Side-chain substitutions in a minibinder against a Solanum GRF-type domain-containing protein

The target is a GRF-type domain-containing protein from Solanum.

Target sequence: MRSINLTNLCIEEDDYTTKKKVYCNHGLVVRLKTSWTSNNPGKRYWSCPYYGGPRSCNFWCWKDKENIDPRSKFVIPKLIQKLGELENIVESSQTSALHLNWLRLLKKLTSWEISNKMMIV

Starting binder sequence: MSKEEILEKIDEAADKVVEQARKLFKRLKKVAKEKGKDSKEYKKIEKRIDTLFEIFILLIEIAVRP

Structure prediction before any mutation:
């Protein structure tokens, strides 16, 4: 099974500006991420790269501070589950064309593609 | 339209997108076996599946907007 890091999904181009950097308590530069938990679906945050492990400094900071409405907490996790179902179709197809297009679509909406477009302009 | 109404429609559309993708994938496998992966029919079905993927990604993007 191929693992796609969903925390890069729905990150806007302005989230990758070089204007201001965020650091964890280790002094490491941290990237903006998106939560897909049922309590905070779609909320953006920064965290220590080692969060959840023994090396973690436990730094955590929500960029989006508003509470998520109940309907979003119900619907968005279902969409993420269905995204996994579509990814299984791609993997079971064993066709490079569907796989490459799927990866392109995910990258088009992630910070990586937004940064690349800004660098070209 | 309220955020709640938009999310209801997204939920319904997402179900339909996944259902159609599964149906088209079954047909894609059958066409690959019967006519080959270089056939025009195979390519058309493949493109339809890609379109469903694009629609699904947009549904997620809309759903997470405030």

All structures and binding outcomes here are computational predictions, and none has been measured.

The first design makes the substitution Tyr42Phe in the binder's second helix, where the tyrosine only grazes target Thr95. Predicted binding is essentially unchanged, so the starting sequence remains the baseline. The phenylalanine rests against Thr95, and the lost hydroxyl appears to matter little in this pose.

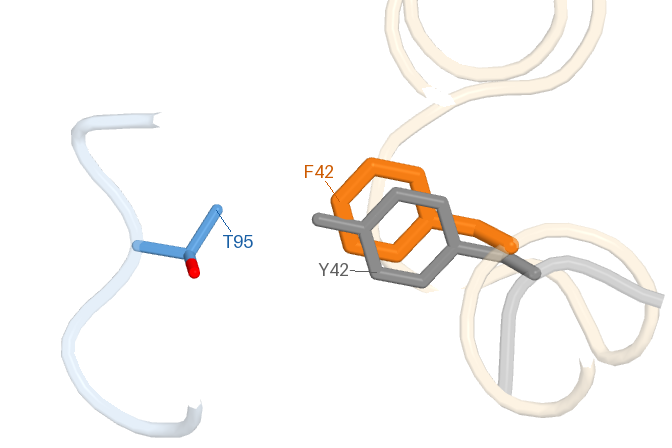
Tyr42Phe beside target Thr95, with the old side chain in gray, the new one in orange and target residues in blue. Throughout, dashed lines are the polar contacts of just the one model drawn; the text counts only contacts that most of the models share.

Next comes Phe25Leu/Phe56Tyr. Phe25, in the first helix, lies against target Ile89, Ser92 and Ser93, while Phe56, in the second, contacts target Leu79, Lys82, Leu83 and Leu86. The pair performs like the baseline in silico and is not kept. Both new residues retain those partners, and Tyr56 adds a hydrogen bond to the Leu79 backbone. Preserving the nonpolar packing may be what counts, although opposing effects could also cancel.

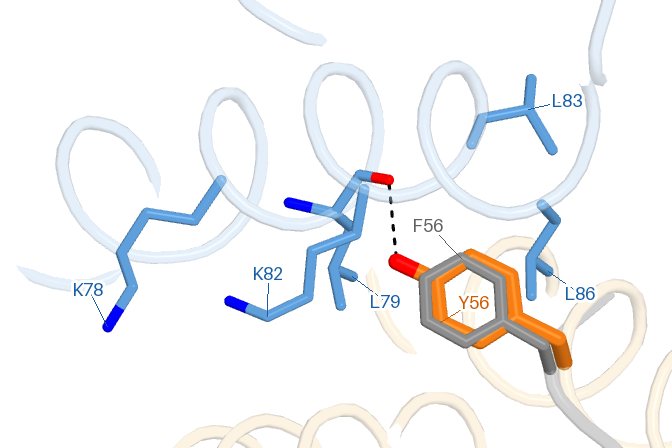
Phe56Tyr with target Lys78, Leu79, Lys82, Leu83 and Leu86.

Val64Tyr changes a residue at the end of the second helix that sits against target Cys10 and Trp36. This design is a far poorer predicted binder and is dropped. The tyrosine touches target Gly42 and hydrogen bonds to the Cys10 backbone, but the Trp36 contact is gone. A long aromatic side chain probably fits badly where a compact, branched one sat, and a hydrogen bond does not make up for that.

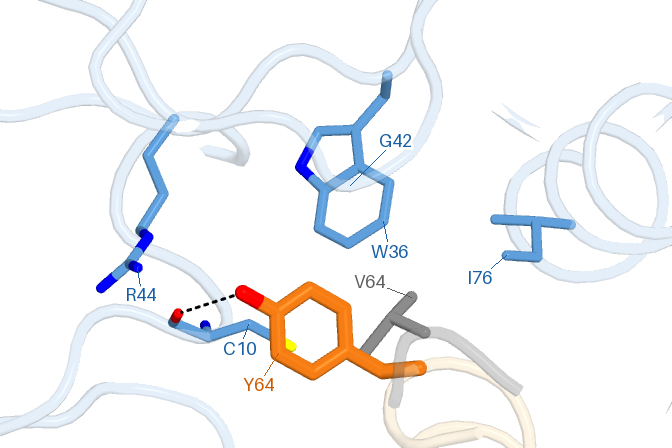
Val64Tyr among target Cys10, Trp36, Gly42, Arg44 and Ile76.

Near the binder's N-terminus, Lys3Ala shortens a side chain that only brushes target Asp69 and Ser72. It underperforms in silico, so Lys3 stays. Alanine makes no lasting contact with the target. The lysine may supply useful attraction to Asp69, since opposite charges can interact without packing closely.

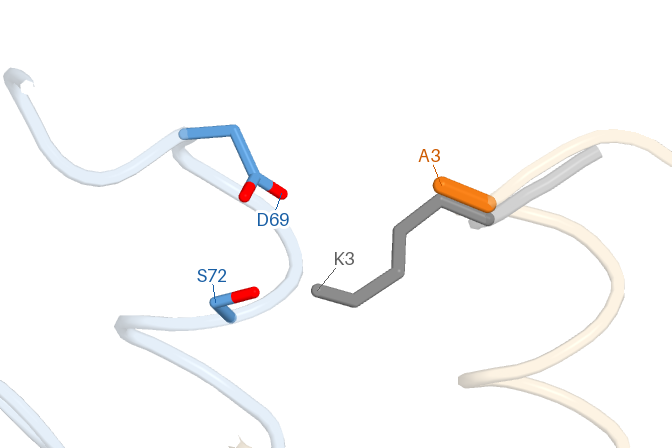
Lys3Ala near target Asp69 and Ser72.

Glu61Lys reverses the charge of a second-helix residue that leans on target Leu109. The substitution is predicted to stabilize the complex, and this design becomes the baseline. Lys61 still touches Leu109, while binder Lys3 now forms a salt bridge with target Asp69 and binder Arg65 comes close to the like-charged target Arg44. The local packing does not explain the gain. One possibility is that the glutamate was unfavorable near target Glu12.

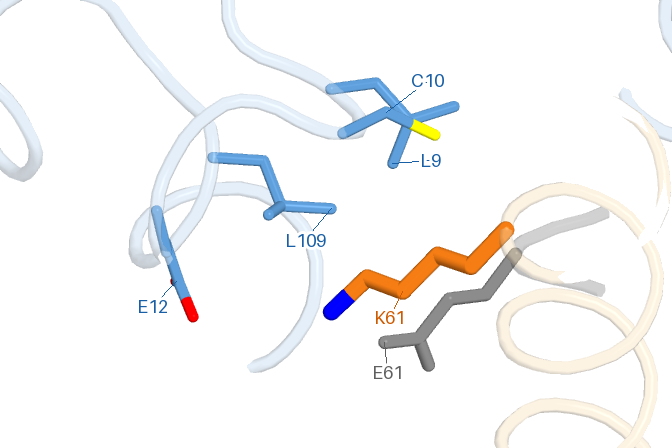
Glu61Lys with target Leu9, Cys10, Glu12 and Leu109.

Phe56Ser/Ile60Leu alters neighboring turns of the second helix. Phe56 covers target Leu79, Lys82, Leu83 and Leu86, and Ile60 touches Leu83. The result is a poorer predicted binder, which is set aside. Ser56 barely reaches Leu83 and Leu86, while Leu60 contacts target Trp36, Leu79 and Ile80. Leaving a leucine-rich surface without its aromatic cover is a plausible cause, but neither substitution is tested alone.

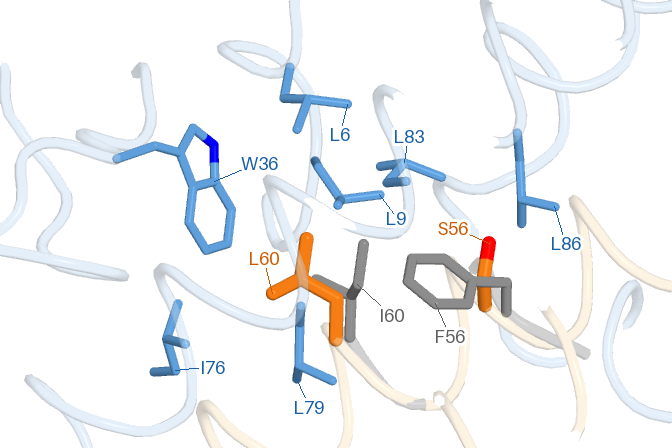
Phe56Ser/Ile60Leu with target Leu6, Leu9, Trp36, Ile76, Leu79, Leu83 and Leu86.

Lys61Gln puts a neutral amide in place of the lysine lying against target Leu109. In silico the two are level, and the baseline keeps lysine. Glutamine holds the same contact. Since both residues do about equally well, the earlier gain likely came from removing the negative charge rather than from adding a positive one.

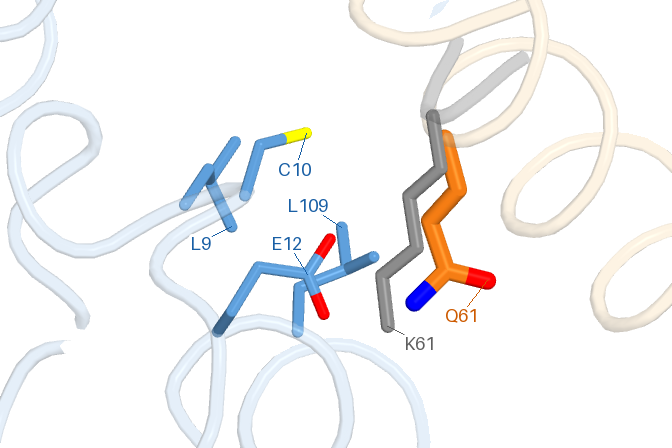
Lys61Gln with target Leu9, Cys10, Glu12 and Leu109.

Phe25Tyr adds a hydroxyl to the ring resting on target Ile89, Ser92 and Ser93. It is predicted neither to stabilize nor to destabilize the complex, and is not adopted here. Tyr25 keeps the packing and hydrogen bonds to the backbone of both serines. Such bonds may merely replace ones made with water, leaving little net benefit.

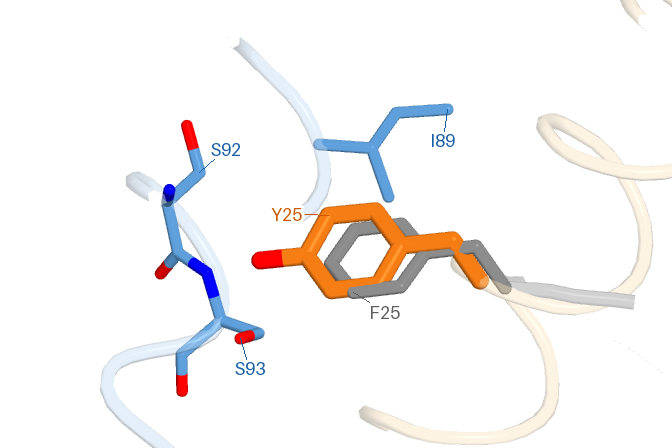
Phe25Tyr against target Ile89, Ser92 and Ser93.

In the first helix, Arg22Lys changes the residue that forms a salt bridge with target Glu85. Predicted binding holds steady, and Arg22 stays. Lysine makes the same bridge, so either long, basic side chain seems adequate.

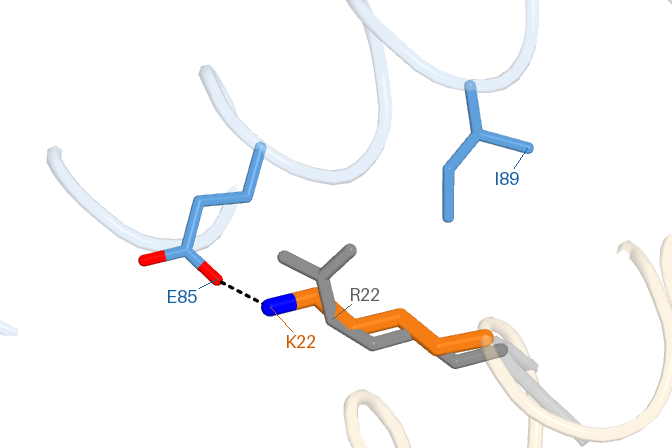
Arg22Lys near target Glu85 and Ile89.

Arg22Asn/Phe25Trp replaces both that partner of target Glu85 and the ring on target Ile89, Ser92 and Ser93. This is a comparable predicted binder, leaving the baseline as it is. Asn22 loses the bridge and only skims Ile89, Trp25 keeps the ring's contacts, and binder Val18 comes off target Leu86. The bridge looks dispensable, unless the larger ring is compensating for it.

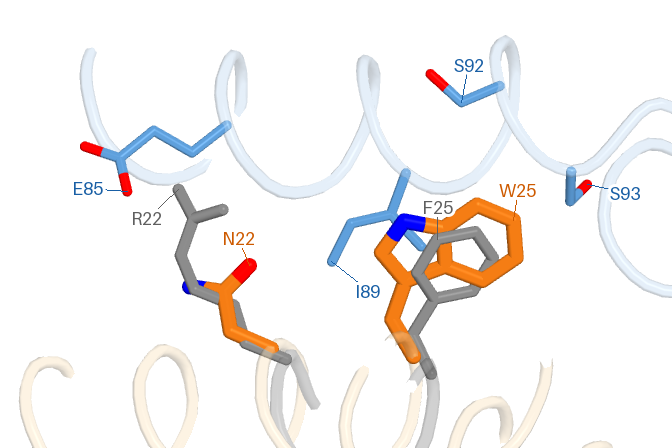
Arg22Asn/Phe25Trp with target Glu85, Ile89, Ser92 and Ser93.

Leu7Arg introduces a charge where the first helix nestles against target Arg71, Ser72 and Val75. The prediction is that it destabilizes the complex, so Leu7 is retained. The arginine still contacts Arg71 and Val75 and hydrogen bonds to Ser72. Placing a charged group beside a valine and another arginine probably costs more than that bond returns.

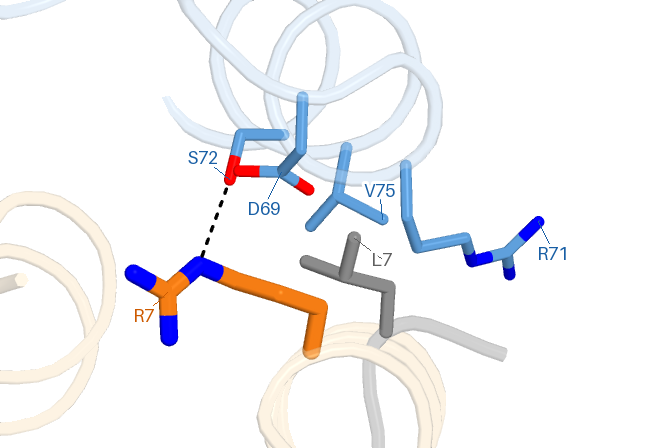
Leu7Arg with target Asp69, Arg71, Ser72 and Val75.

The next design is Phe25Tyr/Glu54Arg. Phe25 contacts target Ile89, Ser92 and Ser93, while Glu54, in the second helix, touches target Leu105 and forms a salt bridge with target Arg104. The design outperforms the baseline in silico, and both substitutions are carried forward. Tyr25 again bonds to the serine backbones, and Arg54 keeps Leu105 but loses the bridge. Because Phe25Tyr alone made no difference on the same baseline, Glu54Arg is the likely source of the gain, alone or together with the tyrosine. The contacts do not explain why.

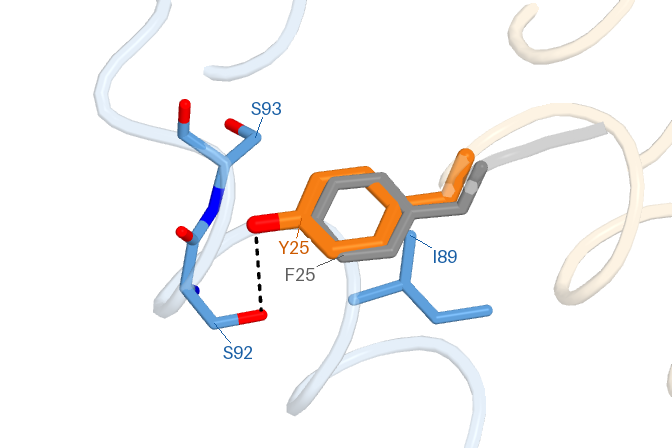
The Phe25Tyr substitution of this pair, with target Ile89, Ser92 and Ser93.

Glu46Lys changes a second-helix residue that now only grazes target Thr95, Ala97 and Leu98. It gives a better predicted binder and becomes the new baseline. The pose shifts, with Lys46 settling against target Ser93 and Gln94. Binder Leu28 meets Ser93 and binder Tyr42 hydrogen bonds to its backbone, while Tyr25 gives up its backbone bonds. The benefit may come from this reseating as a whole, as the lysine forms no salt bridge.

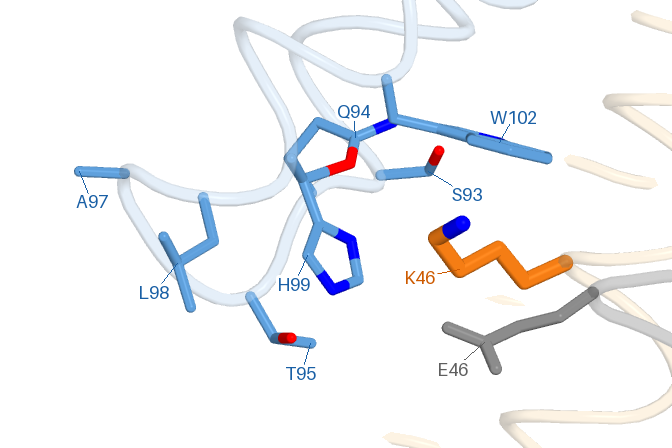
Glu46Lys with target Ser93, Gln94, Thr95, Ala97, Leu98, His99 and Trp102.

Lys37Asn/Lys46Leu removes a lysine in the binder's loop that touches target Thr95, along with the one against target Ser93 and Gln94. The computed outcome is about the same, and both lysines stay. Asn37 has no persistent contact, and Leu46 takes up Thr95. Position 46 apparently does not require a positive charge, so losing the glutamate may again have been what helped, though the paired change leaves this uncertain.

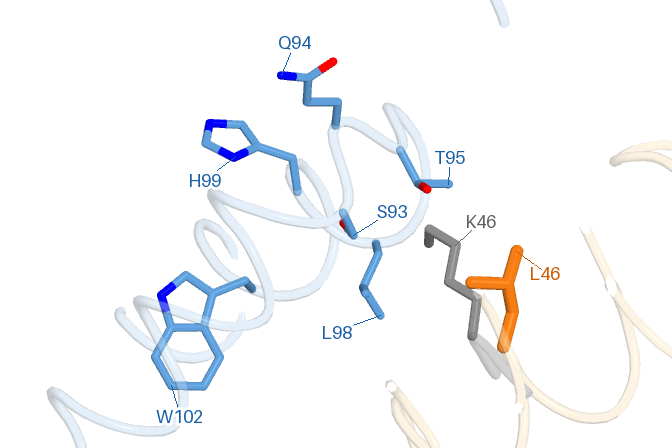
Lys46Leu with target Ser93, Gln94, Thr95, Leu98, His99 and Trp102.

Ile60Glu replaces a residue that, in the current pose, is surrounded by target Leu9, Trp36, Leu79 and Leu83. It is predicted to destabilize the complex severely and is discarded. No reliable bound arrangement emerges, so there are no new contacts to describe. The likely problem is burying a carboxylate among nonpolar side chains, which strips away its water without offering a compensating partner.

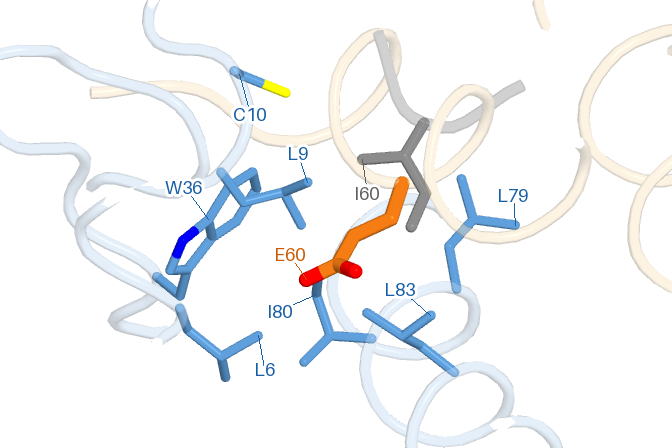
Ile60Glu, overlaid on the earlier design's pose, with target Leu6, Leu9, Cys10, Trp36, Leu79, Ile80 and Leu83.

Lys3Arg/Glu8Lys changes the binder's salt-bridge partners for target Asp69 and Arg71, respectively. It matches the baseline in silico and is not taken further. Arg3 keeps the Asp69 bridge and adds a hydrogen bond to target Ser72, whereas Lys8 makes no steady contact. This fits a preference for a basic residue at position 3 and suggests that the bridge from position 8 is expendable, although the effects could offset each other.

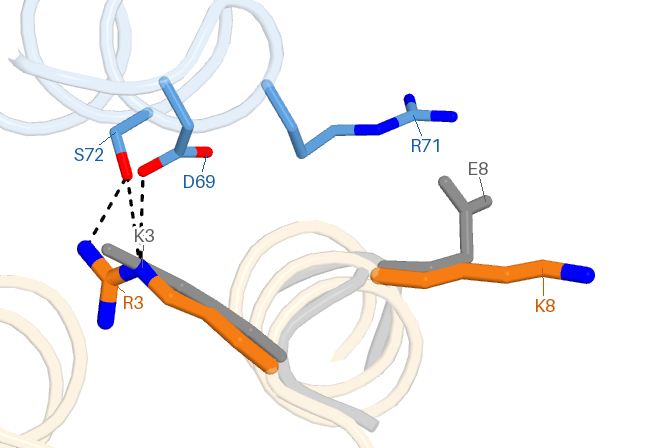
Lys3Arg/Glu8Lys near target Asp69, Arg71 and Ser72.

Leu58Arg alters a second-helix residue with no consistent target contact. Predicted binding hardly moves, and the baseline stands. The arginine finds no partner either, which suggests that extra positive charge is not helpful just anywhere on the binder.

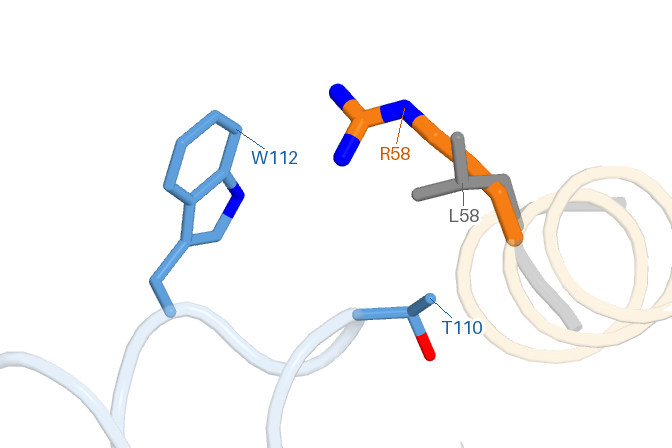
Leu58Arg with target Thr110 and Trp112.

Leu7Met swaps the leucine against target Arg71, Ser72 and Val75 for a more flexible side chain. The design is an equivalent predicted binder, so leucine stays. Methionine preserves all those contacts. Taken with the arginine result, this points to a site that prefers an uncharged, nonpolar residue but is flexible about shape.

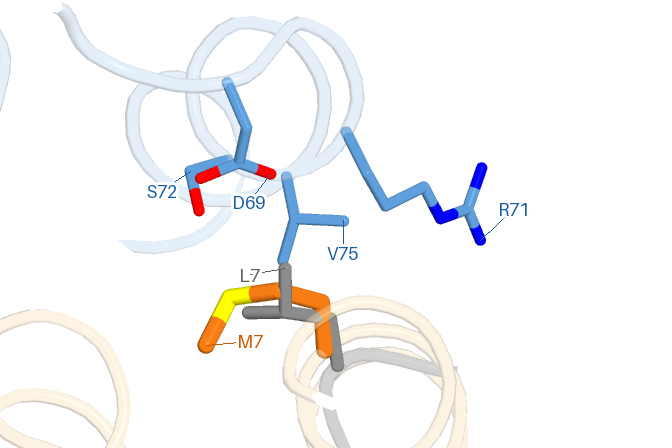
Leu7Met with target Asp69, Arg71, Ser72 and Val75.

Leu58Val shortens the leucine that has no steady hold on the target. It neither outperforms nor underperforms in silico and is not kept. Valine only brushes target Ile114, consistent with position 58 lying outside the main interface.

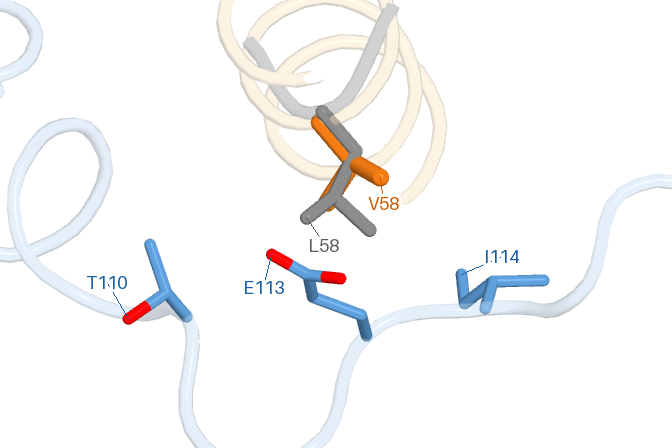
Leu58Val with target Thr110, Glu113 and Ile114.

The best design overall is therefore Phe25Tyr/Glu46Lys/Glu54Arg/Glu61Lys. It is a far better predicted binder than the starting sequence, and its interface is modelled with confidence.

Final binder sequence: MSKEEILEKIDEAADKVVEQARKLYKRLKKVAKEKGKDSKEYKKIKKRIDTLFRIFILLIKIAVRP

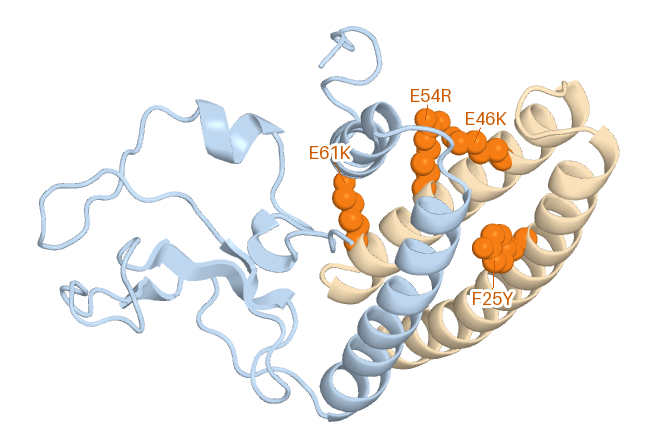
The final complex, with the target in pale blue, the binder in pale orange and the side chains that differ from the start as orange spheres.

The predictions favor a nonpolar face on the binder's second helix, where Phe53, Phe56, Ile57, Ile60 and Val64 cover a target surface that includes Leu9, Cys10, Trp36, Leu79, Leu83 and Leu86. Position 60 appears to need a hydrophobic side chain, 64 a compact one and 56 probably an aromatic ring, while 53 and 57 are untested. On the first helix, they favor leucine or methionine at position 7 against target Val75, and a basic residue at position 3 near target Asp69. Position 25 accepts a range of bulky side chains over target Ile89, and positions 22 and 58 are also forgiving.

Around that core, the predictions favor replacing the glutamates at binder positions 46, 54 and 61. Basic residues suit all of them, though neutral ones also seem to serve at 46 and 61. The things to avoid are a charge in the nonpolar contacts at 7 or 60, a large ring at 64, and the assumption that an added hydrogen bond will improve predicted binding.